# Side-chain swaps in a minibinder against a RimJ/RimL family N-acetyltransferase

The target is a protein N-acetyltransferase of the RimJ/RimL family from Rhodobacterales, or possibly one domain of it. Its binding site consists of a helical stretch and several loops.

Target sequence: MIETDRLLLRPFEPRDLAAFAAINADPRVMRYFPSPKTDAETAEMLDRCAERWRTVGLAFSAVTDRDGRLLGMCGLHRPEGLPISPCVEIGWRLTPSAWGKGIASEAARAWLAWGWGQGLSEILAYTPTLNAPSRAVMARIGMAEAPELAFDHPEIAEGHPLRPMFVARIRRPAWPPSSPCAR

Starting binder, 64 residues long: SEEEILENYLEDVALALKIFLDFAPKVSPENAFKGLDAFLREVEDLIEDYEESLEFYREEERRR

Structure prediction before any mutation:
Amino acid sequence: MIETDRLLLRPFEPRDLAAFAAINADPRVMRYFPSPKTDAETAEMLDRCAERWRTVGLAFSAVTDRDGRLLGMCGLHRPEGLPISPCVEIGWRLTPSAWGKGIASEAARAWLAWGWGQGLSEILAYTPTLNAPSRAVMARIGMAEAPELAFDHPEIAEGHPLRPMFVARIRRPAWPPSSPCAR
Amino acid sequence: SEEEILENYLEDVALALKIFLDFAPKVSPENAFKGLDAFLREVEDLIEDYEESLEFYREEERRR
């Protein structure tokens, strides 16, 4: 469990399913995915995240406020079957009520710091090139564009507008460590 | 301040516009219009976020 000023970051638990399923079904949240997720797909994702915490030692994780209300997902992941694999990526997905408040940046910075403490030297993020909100967060947390790593997502149909992926990268800070901007 | 809230909003709009303008020439006309739709929906979301932030700020000012 990681605490920030406003957030608790923890592995997903079965109690998160209903709230996270609502987030994954929301077309505004899933605008940059080919389709929203069904409840069954969300349940599978939660099981897989729990498995990856046990077997890999990192996974996408729950973001809650201090009262335990689920706001969404943020964490680290080792993607399989992508042109950038093997790597560690960071990702986030929040309910619309949490947007515009710096919550994604706050959660992401905490996961980056955690990742450096685990000995990671580099973390990537990728998203459809059209996904302006996620790219803004990448910039705010100090990630640099990595156009040489850009790729077309193999699971998205050729010609689909969401197929081209933007990639950003951040490396572990040089010694002495520095803190990213908190805002 | 209200100026800072507006400035942050405008920076996000500018980024979204830049992304669309970089995207559109590289794709079919049909996909360029899908990219335009994505941009317009992002602006709608940003307007809602701006209005909420502004209402919150003005309520704080009244409480002095």

The target's helical stretch contributes A132, P133, R135, A136 and R140. Its loops supply basic residues (R28, R31, K101), aromatic ones (Y32, W99) and a nonpolar patch (L130, P161, L162). The binder meets this surface with two helices. All structures and outcomes here come from computational prediction, and none from experiment. Each design is built on the baseline, the best binder so far, and compared with it.

## A16→K

Predicted affinity after A16→K stands far below that of the baseline. Binder A16, in helix 1, only grazes target A132, and with lysine the binder has no reliable placement. A long, charged side chain probably cannot fit so close to the target helix.

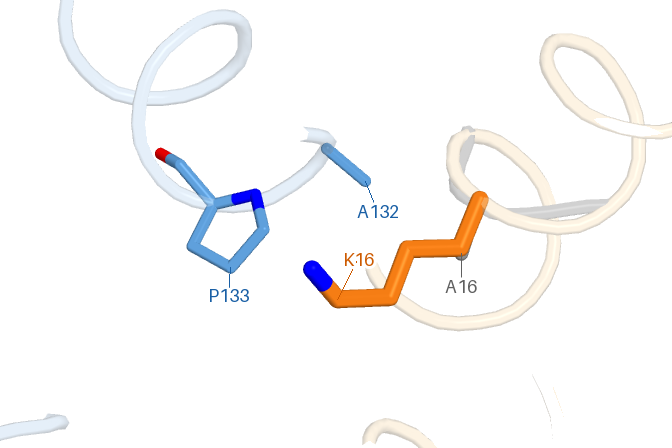
A16→K, overlaid on the earlier pose, with the old side chain gray, the new one orange and target A132 and P133 blue. Here and below, any dashes link polar atoms that lie close in one sampled model; the discussion ignores those that don't recur across predictions.

## D49→Q

Introduced into helix 2, D49→Q is a large improvement for predicted binding. The aspartate hardly reaches target W99 and G100, whereas glutamine rests against both. A longer, neutral side chain plausibly suits the indole ring better than a short, charged one. Q49 enters the baseline.

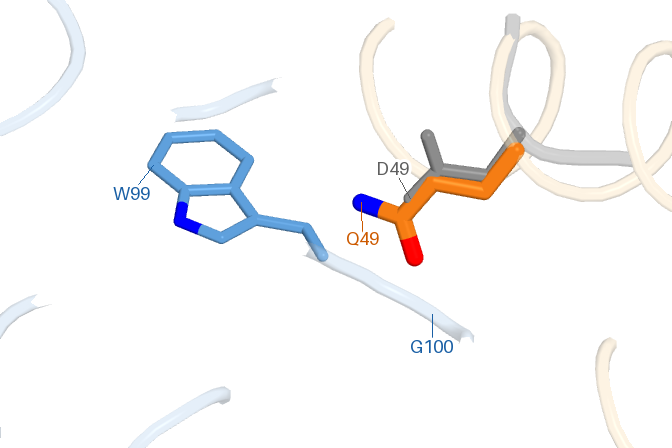
D49→Q beside target W99 and G100.

## N31→Y and E42→Y

Together, N31→Y and E42→Y likely disfavor complex formation by a wide margin. Binder Y31 still meets target P161 but lacks the asparagine's hydrogen bond to the G159 backbone. Binder Y42 lies against target A132 and P133, without the glutamate's salt bridge to R31 or hydrogen bond to Y32. Binder K34 and E48 also lose their contacts. Trading polar bonds for bulk may explain the decline, though neither swap is isolated.

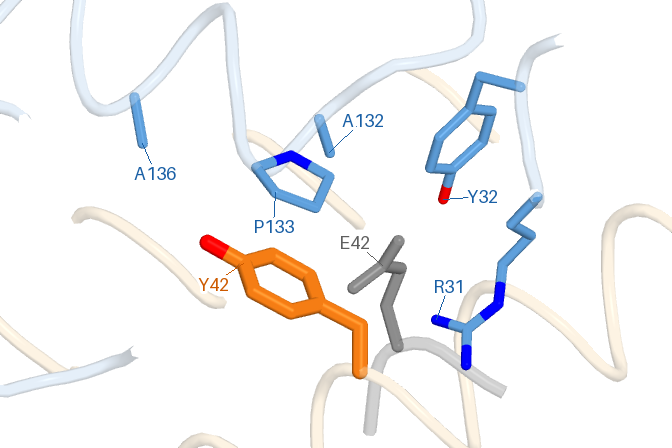
E42→Y with target R31, Y32, A132, P133 and A136.

## G35→P and Q49→E

Computed affinity after G35→P and Q49→E falls far below the baseline's. Beforehand, binder G35 brushes target L130 and binder Q49 lies against W99 and G100; afterward, no dependable complex emerges. Proline may distort helix 2, while glutamate puts a charge back beside the indole, so both could contribute.

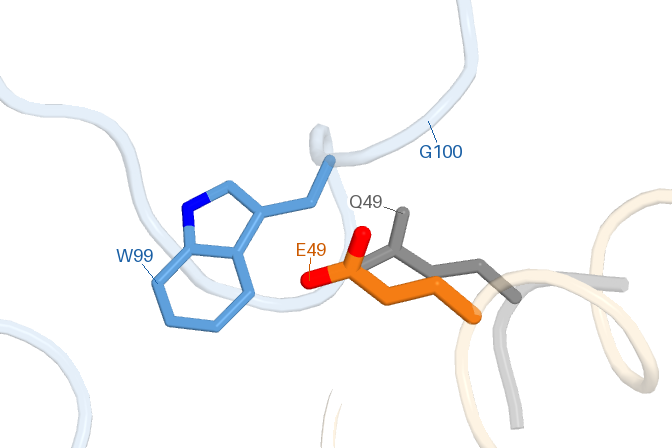
Q49→E, one of the paired swaps, near target W99 and G100.

## E48→L

In this binder, E48→L is a setback for modelled binding. Binder E48 forms a salt bridge with target R28, while leucine finds no lasting partner. A new bridge from binder E52 to target K101 apparently does not make up the loss.

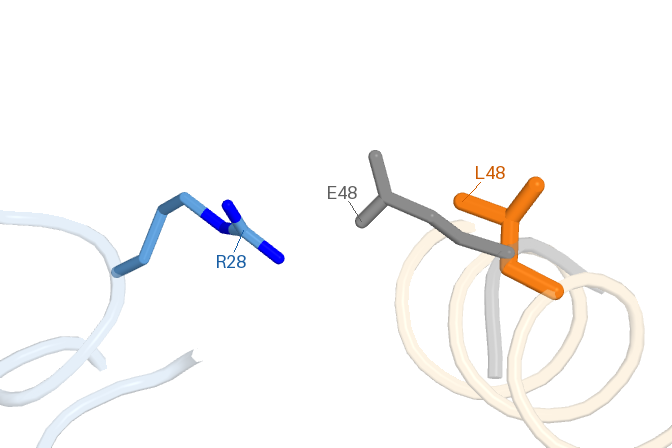
E48→L beside target R28.

## I19→T and A38→V

Combining I19→T with A38→V is expected to strongly disfavor complex formation. In the baseline, binder I19 nestles against target L130, A132 and R135, and binder A38 skims Y32. The variant cannot be placed with confidence. Smaller, polar threonine may weaken helix 1 packing, and valine is a poorer helix former than alanine, but their effects cannot be separated.

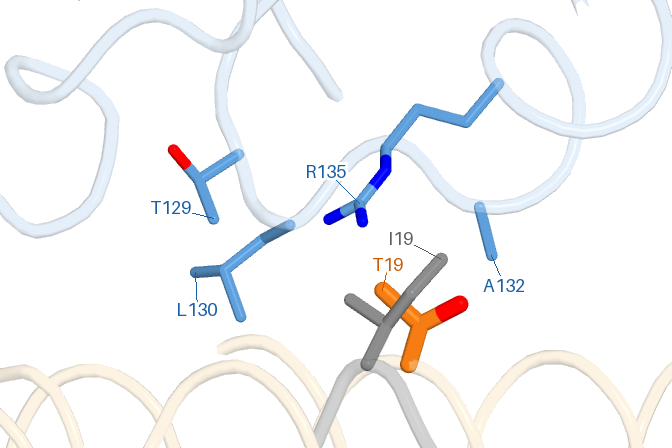
I19→T among target T129, L130, A132 and R135.

## I19→W and Q49→M

With I19→W and Q49→M, predicted affinity lies far beneath that of the baseline. The swaps alter the binder's contacts with both the target's L130 region and its W99 loop, and no convincing bound arrangement remains. Tryptophan may be too large for the space isoleucine fills, although methionine could share the blame.

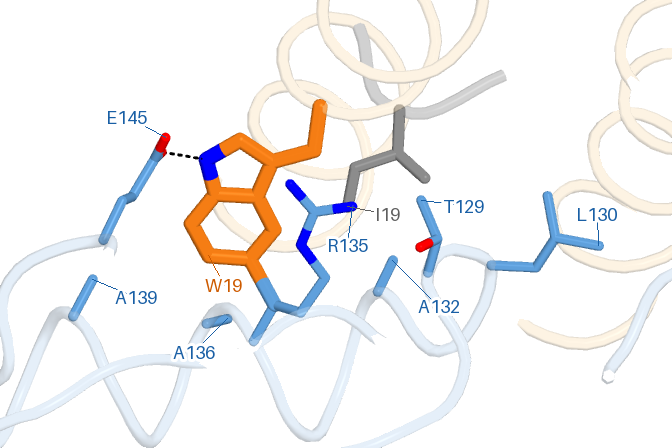
I19→W with surrounding target residues, including L130, A132, R135 and A136.

## Q49→E

Introduced alone, Q49→E is a predicted setback for binding. Glutamate still lies against target W99 and G100, so the contacts do not explain the drop. Because the two side chains are similar in size, charge is the likely cause, consistent with aspartate also trailing glutamine. The loss is milder than with G35→P included, suggesting that proline adds its own harm.

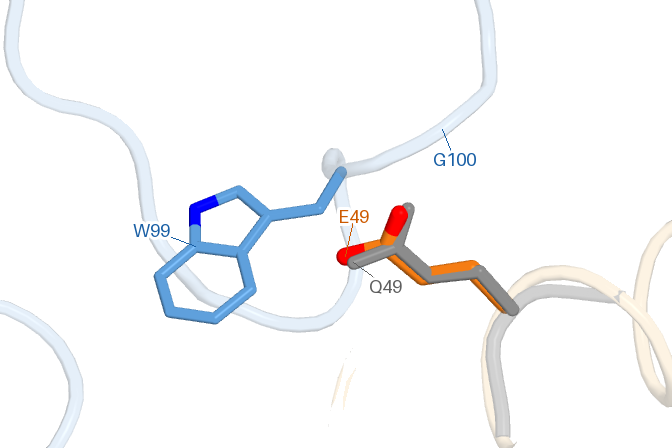
Q49→E alone, with target W99 and G100.

## K34→Y

K34→Y likely favors complex formation to a large degree. Binder K34, in helix 2, contacts only target P161, while tyrosine spans L130, P161 and L162. Binder E42 also gains packing against target R31. The aromatic ring presumably covers the nonpolar patch better than a flexible, charged chain. Y34 joins Q49 in the baseline.

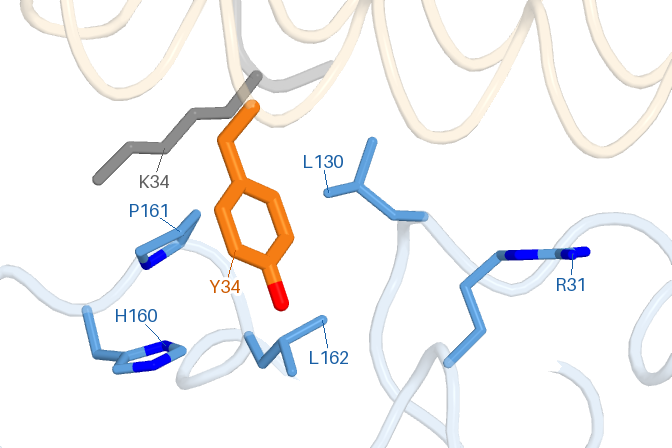
K34→Y with target R31, L130, H160, P161 and L162.

## F56→E

Modelled affinity after F56→E stands about level with the baseline's. Binder F56, late in helix 2, has no persistent target contact, and glutamate only just reaches target K101. The position seems too peripheral to matter much, and F56 stays.

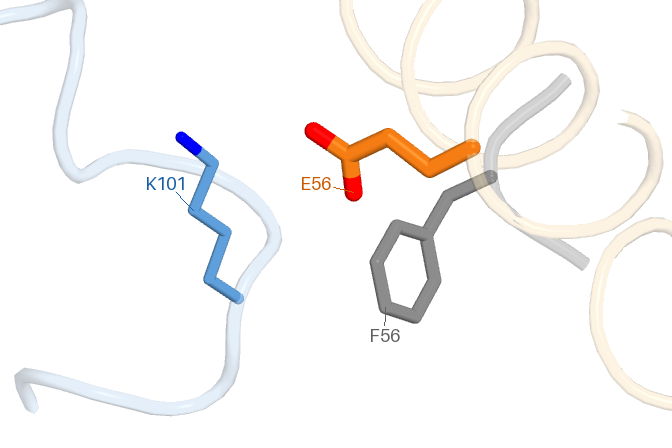
F56→E near target K101.

## E42→K

The charge reversal E42→K is a severe setback for predicted binding. Binder E42 sits against target R31, Y32 and P133, forming a salt bridge with the first and a hydrogen bond with the second. With lysine, the binder's position becomes uncertain. Repulsion from the arginine and loss of a hydrogen-bond acceptor are plausible causes.

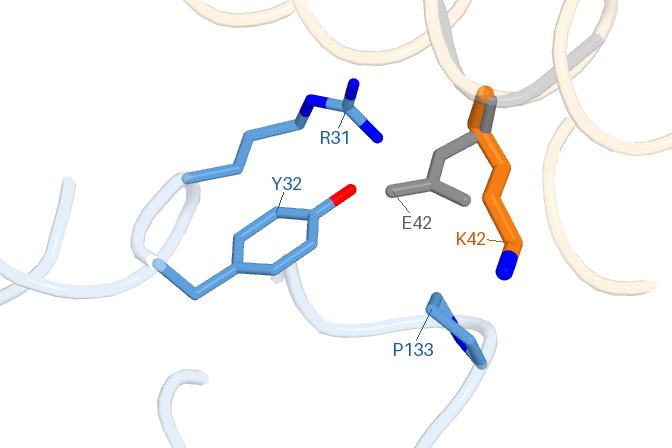
E42→K, overlaid on the earlier pose, with target R31, Y32 and P133.

## R41→A

R41→A likely leaves complex formation about unchanged. Both arginine and alanine at this helix 2 position touch target R31, so the long side chain appears dispensable. The baseline keeps R41.

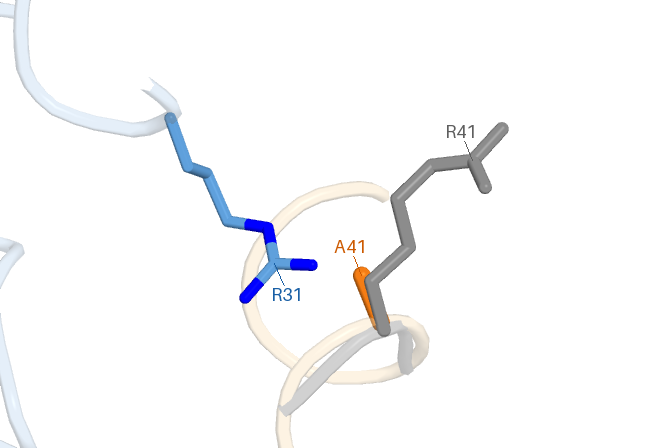
R41→A beside target R31.

## A38→I

Expected affinity after A38→I roughly matches that of the baseline. Binder A38 now rests on target Y32, and isoleucine extends that contact to target R31. The larger side chain fits, but the added contact brings no clear gain, and the baseline is unchanged.

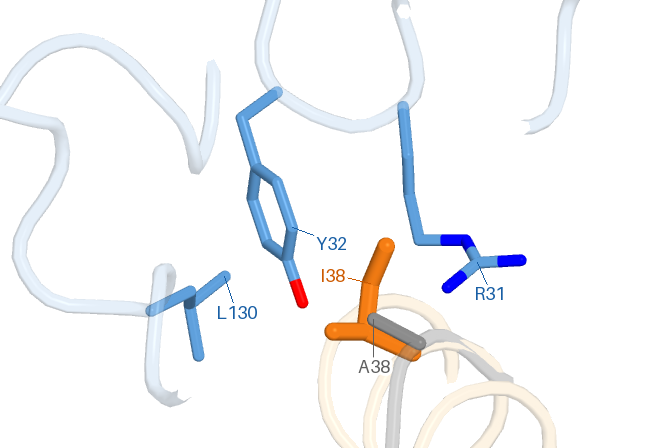
A38→I with target R31, Y32 and L130.

## Y34→H and D45→S

Introduced together, Y34→H and D45→S are a major setback for computed binding. Histidine retains target P161 but lets go of L130 and L162. Serine gives up the aspartate's salt bridges to target R28 and R31 and merely grazes W99. Binder E42 also loses its bonds to target R31 and Y32. Both nonpolar coverage and charge pairing shrink, and either may drive the result.

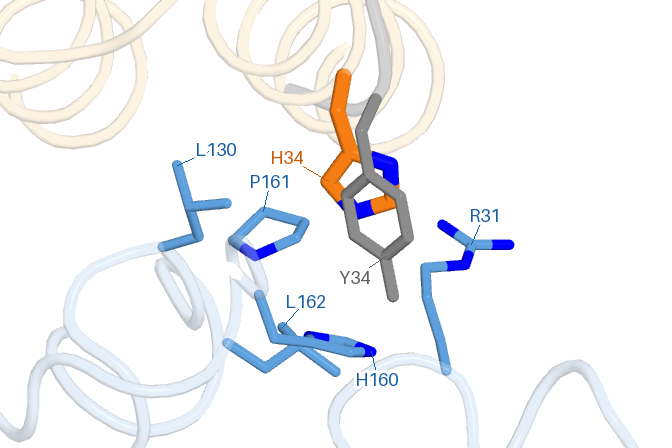
Y34→H with target R31, L130, H160, P161 and L162.

## A38→I and R41→A

As a pair, A38→I and R41→A likely favor complex formation, although each is neutral alone. Binder I38 adds target R31 to the alanine's contact with Y32, and binder A41 still touches R31. Binder E42 gains a hydrogen bond to the target A132 backbone while losing its packing and salt bridge with R31. Positions 38 and 41 lie about a helical turn apart, so removing the arginine may give isoleucine room to settle. Both swaps are kept.

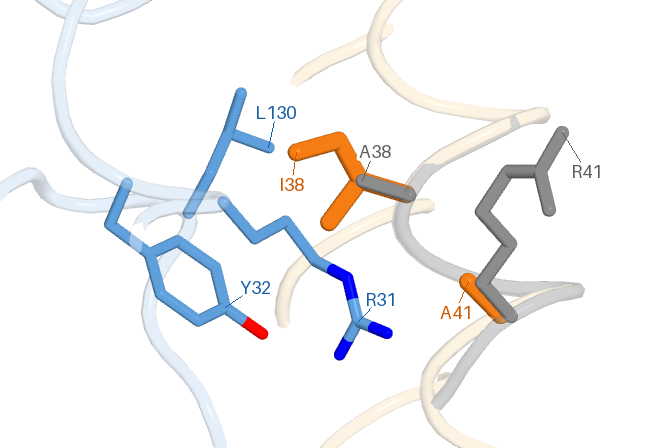
A38→I and R41→A with target R31, Y32 and L130.

## The final design and the target's preferences

The best design carries K34→Y, A38→I, R41→A and D49→Q, and is predicted to bind far better than the start, with a confidently modelled interface.

Final sequence: SEEEILENYLEDVALALKIFLDFAPKVSPENAFYGLDIFLAEVEDLIEQYEESLEFYREEERRR

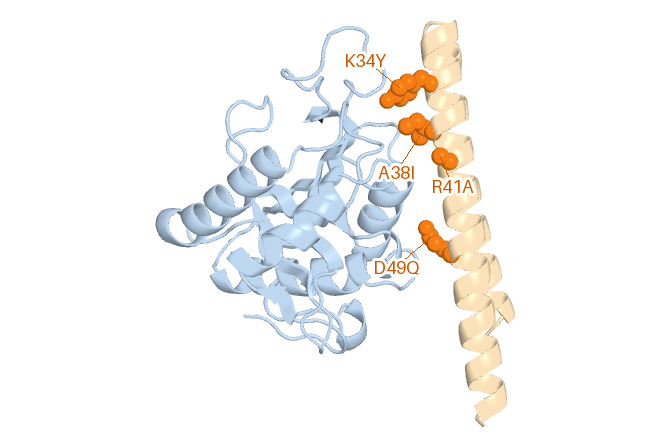
The final complex, with the target pale blue, the binder pale orange and side chains that differ from the start as orange spheres.

On binder helix 1, the predictions favor a small residue at 16 within a nonpolar face: L15 meets target A136, while I19 and F23 meet L130. Binder D12 pairs with target R140. Isoleucine is the safest choice at 19, though its alternatives appear only in paired swaps.

On helix 2, they favor tyrosine at 34 over target L130, P161 and L162, isoleucine at 38 together with alanine at 41, and neutral glutamine at 49 against target W99. Binder N31 and E42 supply hydrogen bonds, and the acidic D45 and E48 complement the target's R28 and R31 patch.

The predictions argue against lysine at binder positions 16 or 42, an acid at 49, leucine in place of E48 and, less directly, proline at 35.